# Fitting a nanobody to trans-aconitate 2-methyltransferase

A tryptophan on a helix is the most distinctive residue of this site on Streptomyces trans-aconitate 2-methyltransferase. Acidic side chains lie along the same helix and on a neighbouring loop. The binder is a nanobody (VHH). Nothing here has been assayed: all structures and effects on binding are a model's predictions.

Target sequence: MHDGREEHDWSQRQIAYYRARAAEYDDAYDERMDMPRLVEALDELPVSGNVLEVACGTGQWTQLLADRARSLTALDAAPEMLRIARARMQDTPTRFIEADIFTWEPDRQFDTVFFAFWLSHVPPVEMEAFWDLLRWALAPGGCVAFFDDAPAKAEIEEAVSEAQVPTVRRRLADGSQHLTVKVLHDAAGLTKQLDSLGWEAHIEPVDTYHFAGIARPRGSE

Starting nanobody: EVQLVESGGGLVQPGGSLTLSCAASGFTLSNYVMAWYRQAPGKKRELVAGINRNGVTIYADSVKGRFTISRDNAKNSVYLQMNSLRAEDTAVYYCAASTRPSSNFRSRFLYWGQGTLVTVSS

The two are predicted to dock like this:
Amino acid sequence: MHDGREEHDWSQRQIAYYRARAAEYDDAYDERMDMPRLVEALDELPVSGNVLEVACGTGQWTQLLADRARSLTALDAAPEMLRIARARMQDTPTRFIEADIFTWEPDRQFDTVFFAFWLSHVPPVEMEAFWDLLRWALAPGGCVAFFDDAPAKAEIEEAVSEAQVPTVRRRLADGSQHLTVKVLHDAAGLTKQLDSLGWEAHIEPVDTYHFAGIARPRGSE
Amino acid sequence: EVQLVESGGGLVQPGGSLTLSCAASGFTLSNYVMAWYRQAPGKKRELVAGINRNGVTIYADSVKGRFTISRDNAKNSVYLQMNSLRAEDTAVYYCAASTRPSSNFRSRFLYWGQGTLVTVSS
Repeated sequence: MHDGREEHDWSQRQIAYYRARAAEYDDAYDERMDMPRLVEALDELPVSGNVLEVACGTGQWTQLLADRARSLTALDAAPEMLRIARARMQDTPTRFIEADIFTWEPDRQFDTVFFAFWLSHVPPVEMEAFWDLLRWALAPGGCVAFFDDAPAKAEIEEAVSEAQVPTVRRRLADGSQHLTVKVLHDAAGLTKQLDSLGWEAHIEPVDTYHFAGIARPRGSE
Repeated sequence: EVQLVESGGGLVQPGGSLTLSCAASGFTLSNYVMAWYRQAPGKKRELVAGINRNGVTIYADSVKGRFTISRDNAKNSVYLQMNSLRAEDTAVYYCAASTRPSSNFRSRFLYWGQGTLVTVSS
């Protein structure tokens, strides 16, 4: 059994978690979307042109991206999330794709690839594959823009100390419990990692618990 | 018996053009992500161009606007048209195939050709 199968198993576990959580997800996310600093940070990110949103969830960010995108494509593996996102976007042209990002193959290129609170859930061994995929997805001159949790977020996560990868325990309203991958990247470490993968990144704190990043491929590096 | 065989390399003057070909045998090329890599003496092998199964193409910054990758499924071949060649384009050029679009062409390529030398010299 190769390492790729273990990483794929974590991806499937995470998909199952988000499928189970879909119904309650919007309430928690609505509180986050009311944070002025996150919305202001989105306004400062270079989102334009043909936009791809990775792991769009229930479409909370998707609705904000639509005002700035010439075209908007939103991808998620969880059909339950996409059902909610489609309803949210019913009067706004948005192409929705149900796909596992780790097996999806782009059929066009985008000026901006955006994701929020996704990168921390990418298993470490899948980081190279994910960023390779983004290079295929970007049109010339395009960039990647993203938000994620800063290391201080660790104070509110239930870490699982014996897992092979960094994981946390999440509890749903029905009492069920799930394990998810959670890697809390710091700005300097992530910048160095992306540099080793051929990406020039600029990553800045938004507030105590969050950072925003912009990344561009270096080409032939 | 899977093989990728490059051809079309040679000596060319700066500003000139050259077309590389990569013929696949033992598999159907259209089912694979195809790429061209190059390696100059003392340097790392680097991506030049790629084409995925949906026809999306990717290029290294150093060759954008000068090189074009294309695929001909009827001939089971992939090509690299190289225009406006420069001395820094001198390298051995390799054809590669992968079933995964997520590869950055440095890993996970299943098959590699033997390489063809391109020399750009006045």

Numbering runs sequentially along each chain, with no antibody scheme applied. Initially, the binder's CDR2 follows the target loop from E105 to Q109, while binder residues V33, N52, I58, P101 and F105 gather around the tryptophan, target W136.

## CDR2 and the target loop

The first variant is N52→F. The binder's N52 lies against target E105 and W136 and hydrogen-bonds to E105 and the backbone of P106. The change is predicted to hurt binding badly. No reliable pose emerges, so the new contacts are unknown. A phenyl ring cannot supply those hydrogen bonds and may be too large for the space.

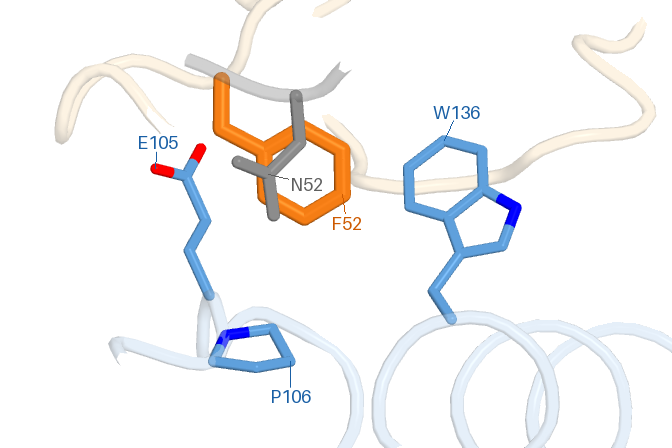
Binder N52→F beside target E105, P106 and W136, with the old side chain gray, the new one orange and target residues blue. The close-ups each come from a single predicted structure, whose polar contacts are dashed; the discussion ignores those that don't recur across predictions.

Next comes N54→G, at a CDR2 asparagine that hydrogen-bonds to the backbone of target E105 and P106 and rests against D107. Here's what it does to this binder: it sharply lowers predicted affinity. The model cannot place the variant with confidence. Removing the side chain while making the loop more flexible is a plausible cause.

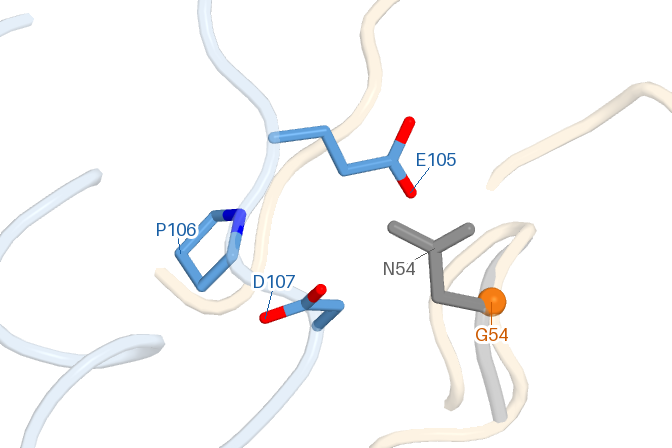
N54→G, laid onto the earlier design's pose, with target E105, P106 and D107.

## CDR3 and the target helix

S102→G + F109→N alters CDR3, where S102 touches target A129 and F109 has no lasting target contact. The affinity prediction is a large improvement over the starting design. G102 only grazes target D132 and W136, and N109 makes no steady contact. Elsewhere, binder F105 gains contact with target D132 and R135, and binder R108 forms a salt bridge with target E128.

Glycine may let CDR3 settle better against the helix, though neither replacement is tested alone. Both are carried forward. In this new best design so far, binder N104 meets target W136 and binder R106 pairs with the helix's acids.

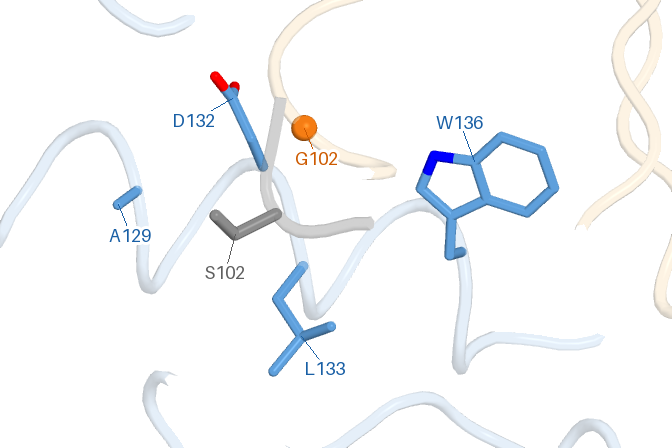
S102→G with target A129, D132, L133 and W136.

F105→R replaces the CDR3 ring that lies against target D132, R135 and W136. Carrying it, the binder forms a weaker modelled interaction than the best design so far. R105 makes salt bridges with target E128 and D132, but binder R106 loses its own to those acids. Binder R108 gains a bridge to target D132, and the G102 backbone hydrogen-bonds to target W136. The new arginine seems to displace a neighbour while giving up the ring's packing.

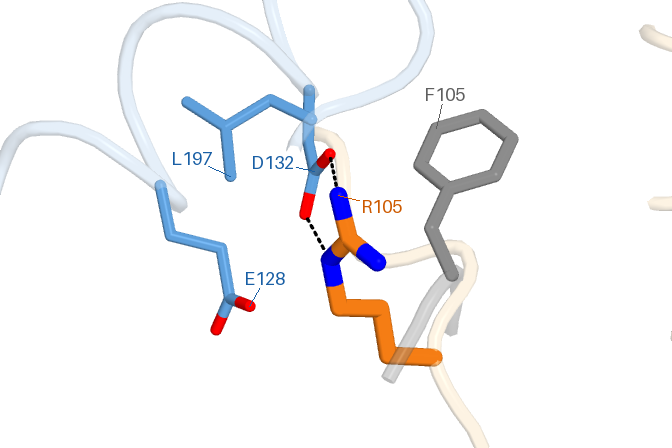
F105→R, with the old binder laid onto the new pose, near target E128, D132 and L197.

## Across the CDR2 and CDR3 contacts

N54→I + R106→S replaces both the asparagine bonded to the target loop's backbone and the arginine paired with target E128 and D132. The change is expected to hurt binding severely, and it yields no dependable pose. Losing polar attachments on both sides of the site could explain this, but their shares cannot be separated.

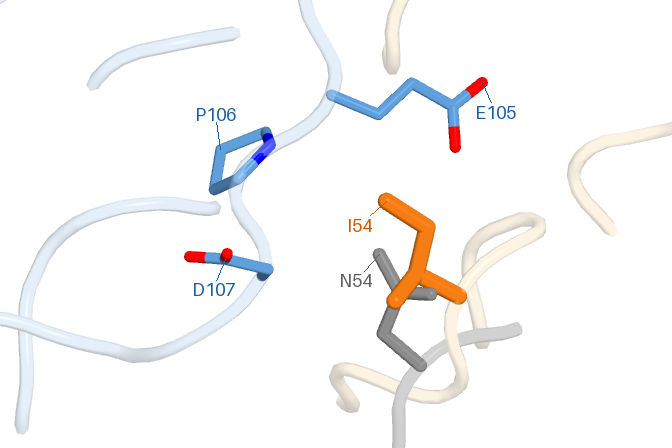
N54→I with target E105, P106 and D107.

In N54→G + N104→Y, the same CDR2 asparagine changes along with binder N104, which touches and hydrogen-bonds to target W136. The pair greatly lowers computed affinity, leaving the binder's placement uncertain. N54→G was already damaging alone in the starting design, so this says little about tyrosine at 104.

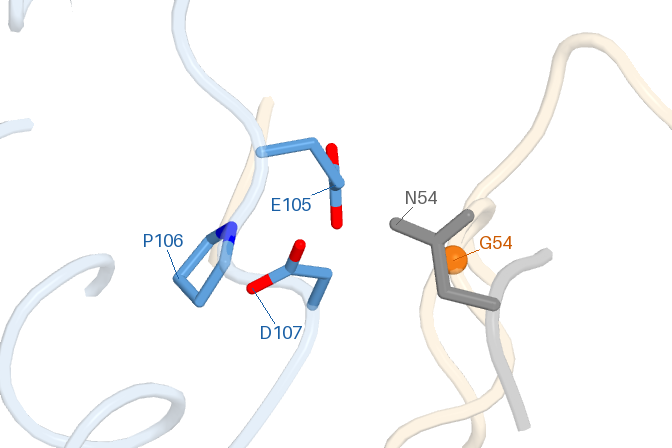
N54→G with target E105, P106 and D107.

V56→H + R106→G exchanges a CDR2 valine lying along target D107, R108 and Q109, and removes the arginine that reaches target E128 and D132. The forecast for affinity is a steep decline from the best design so far. With no trustworthy pose, the explanation is tentative: histidine may fit the loop poorly, and glycine offers the acids no charge partner.

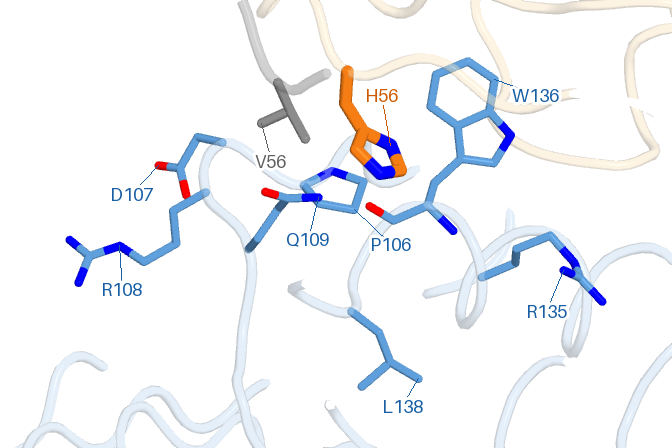
V56→H with nearby target residues, including D107, R108, Q109 and W136.

N54→V + N104→I puts branched hydrocarbon side chains in place of the asparagines bonded to the target loop's backbone and to target W136. With these, the binder's predicted interaction roughly matches that of the best design so far, which is kept. V54 still touches target D107 and I104 still touches W136, both without hydrogen bonds. Those bonds are therefore dispensable in this combination, although an even result could hide a gain cancelling a loss.

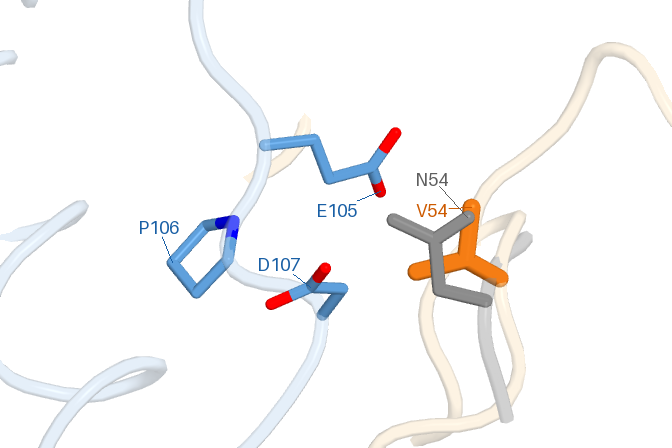
N54→V with target E105, P106 and D107.

G50→T + N54→H stays within CDR2, where G50 just brushes target W136 and N54 meets target E105, P106 and D107. The change hurts modelled binding greatly, and no convincing pose is found. Threonine may crowd the tryptophan, histidine may disturb the fit to the loop, or both may contribute.

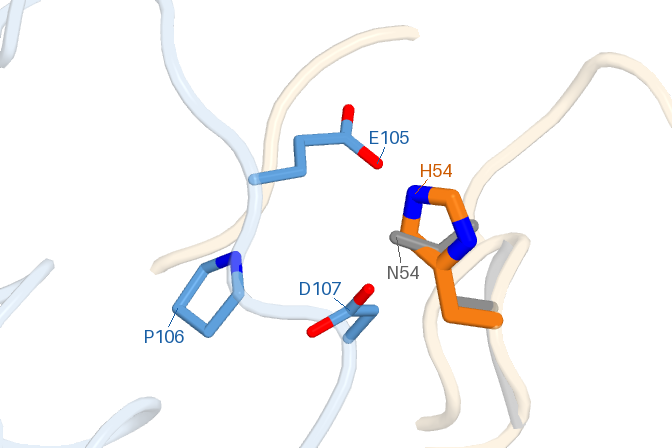
N54→H with target E105, P106 and D107.

F105→K trades the ring against target D132, R135 and W136 for a flexible, positively charged chain. Here's what that does: it lowers predicted affinity. K105 finds no stable partner, binder R106 loses its salt bridge to target D132, and binder R108 loses its bridge to target E128. Together with the arginine variant, this suggests that the ring helps position the neighbouring charges.

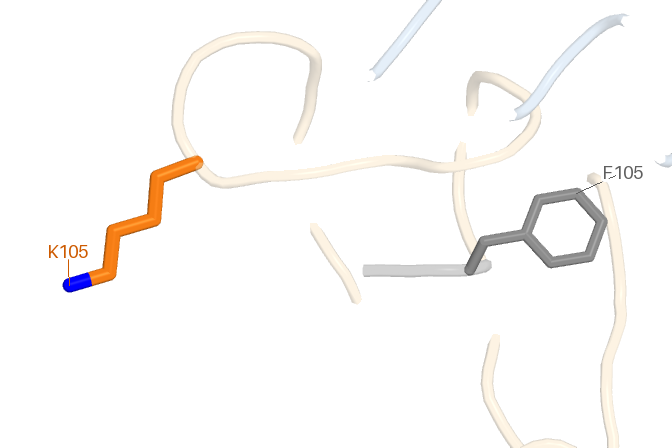
F105→K, with the old binder laid onto the new pose and no target residue close enough to draw.

In R53→L + V56→S, the outgoing CDR2 arginine holds target E105 through a salt bridge, packing and a backbone hydrogen bond, while the valine lies along target D107 to Q109. Computed affinity shows a large decline from the best design so far, and the pose is unresolved. Leucine cannot pair with the acid and serine offers less nonpolar surface, so either could loosen CDR2.

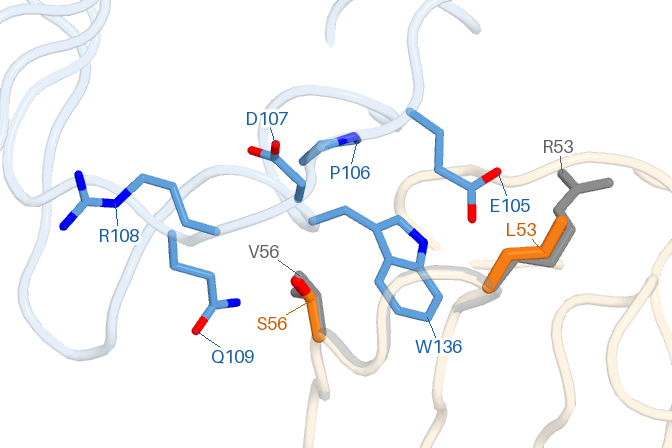
R53→L + V56→S, laid onto the earlier design's pose, with target E105 to Q109 and W136.

## Around the tryptophan and the nearby acids

I58→M + R106→F changes a CDR2 contact with target W136 and the CDR3 partner of target E128 and D132. Carrying both, the binder is predicted to interact far more weakly than the best design so far. M58 reaches target R135 and W136, but F106 makes no persistent contact and the pose shifts. Binder N52 loses its packing against target E105, and binder F105 leaves target D132 and R135. The missing salt bridges are a likely cause, though methionine may contribute.

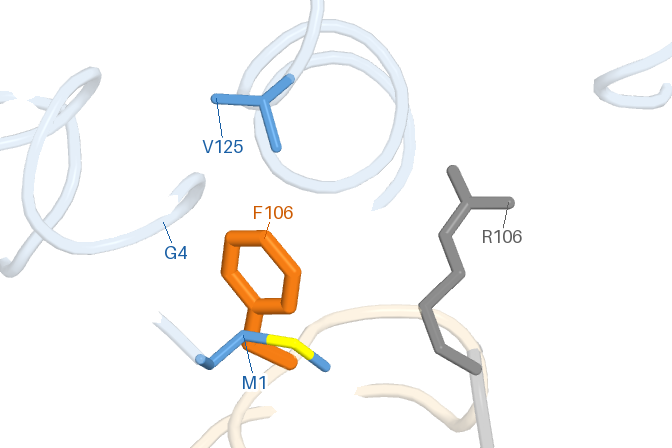
R106→F, with the old binder laid onto the new pose, near target M1, G4 and V125.

G50→R + R106→Y replaces the glycine at the edge of target W136 and, again, the arginine bridging to target E128 and D132. The change is computed to hurt binding heavily, with no settled pose. Positive charge at 50 apparently cannot make up for its loss at 106, and the added bulk may be a problem itself.

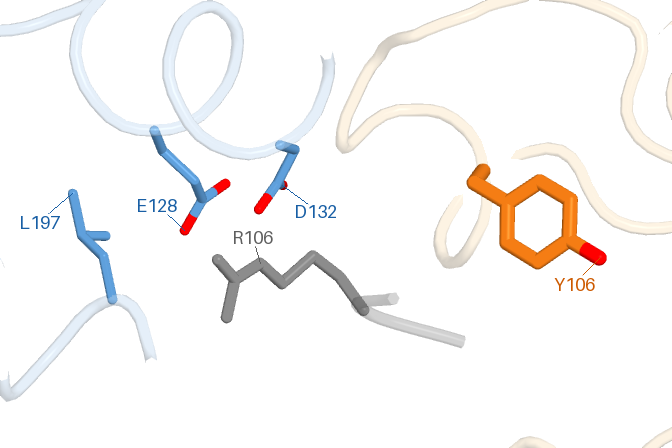
R106→Y, laid onto the earlier design's pose, with target E128, D132 and L197.

N104→I now appears alone, replacing the CDR3 asparagine that touches and hydrogen-bonds to target W136. It raises predicted affinity and is carried forward in the new best design so far. I104 lies against W136 without the hydrogen bond, and the binder's framework D61 loses contact with target G219. A hydrophobic side chain probably suits the indole ring better than an amide does. In hindsight, N54→V likely cost enough to cancel this gain.

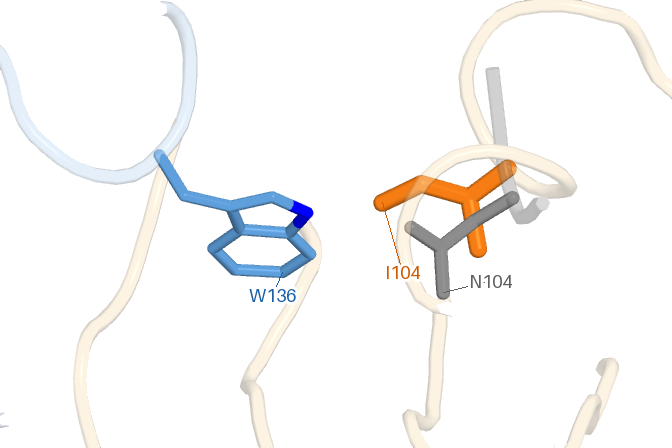
N104→I with target W136.

G50→N + N54→R enlarges both the glycine skimming target W136 and the asparagine bonded to the backbone of target E105 and P106. Expected affinity falls far below that of the best design so far. N50 and binder V56 now touch target W136, while R54 lies along the target loop and forms a salt bridge with D107. However, the hydrogen bonds from position 54 vanish, and W136 loses its contact with binder I104 and its hydrogen bond to the binder's P101 backbone. The new contacts seem to displace more useful ones.

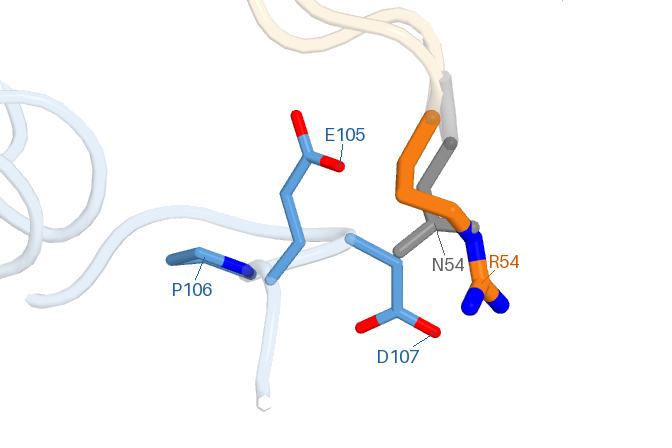
N54→R with target E105, P106 and D107.

I104→V + N109→R shortens the side chain against target W136 and adds charge at a CDR3 position with no regular target contact. The modelled interaction about matches that of the best design so far, so neither replacement is kept. V104 still touches W136 and R109 finds no steady partner, which suggests that the smaller hydrophobic residue is enough.

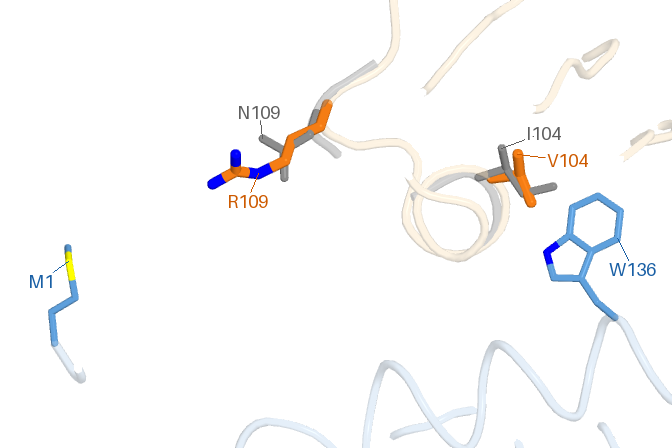
I104→V + N109→R with target M1 and W136.

## The whole interface

The best design overall carries S102→G + N104→I + F109→N. It is predicted to bind far better than the start, with a confidently modelled interface.

Final nanobody: EVQLVESGGGLVQPGGSLTLSCAASGFTLSNYVMAWYRQAPGKKRELVAGINRNGVTIYADSVKGRFTISRDNAKNSVYLQMNSLRAEDTAVYYCAASTRPGSIFRSRNLYWGQGTLVTVSS

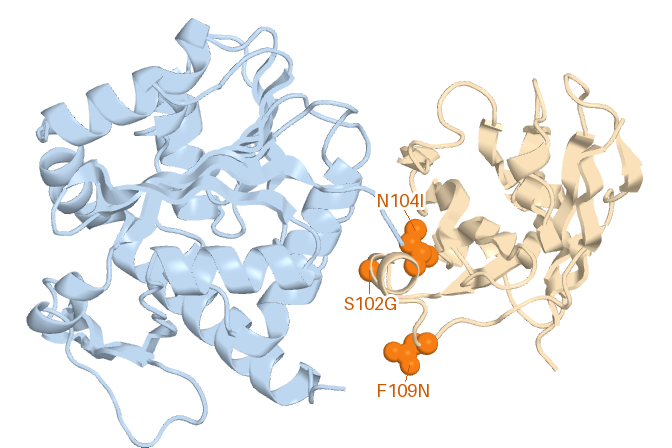
The final complex, with the target pale blue, the binder pale orange and side chains that differ from the start as orange spheres.

The predictions favor a largely hydrophobic collar around target W136, made from binder V33, I58, P101, F105 and isoleucine, or probably valine, at 104. They also favor glycine at 102 together with asparagine at 109, although 109 appears to accept arginine. Binder R106 and R108 supply positive charge for the helix's acids. Along the target loop, the preferred binder set remains N52 and N54 for hydrogen bonds to its backbone, R53 for charge pairing and V56 for packing.

The same predictions argue against phenylalanine at binder position 52, glycine at 54 and positive charge at 105. Enlarging G50 or replacing R53, V56 or R106 also looks unfavorable, though that evidence comes only from paired replacements.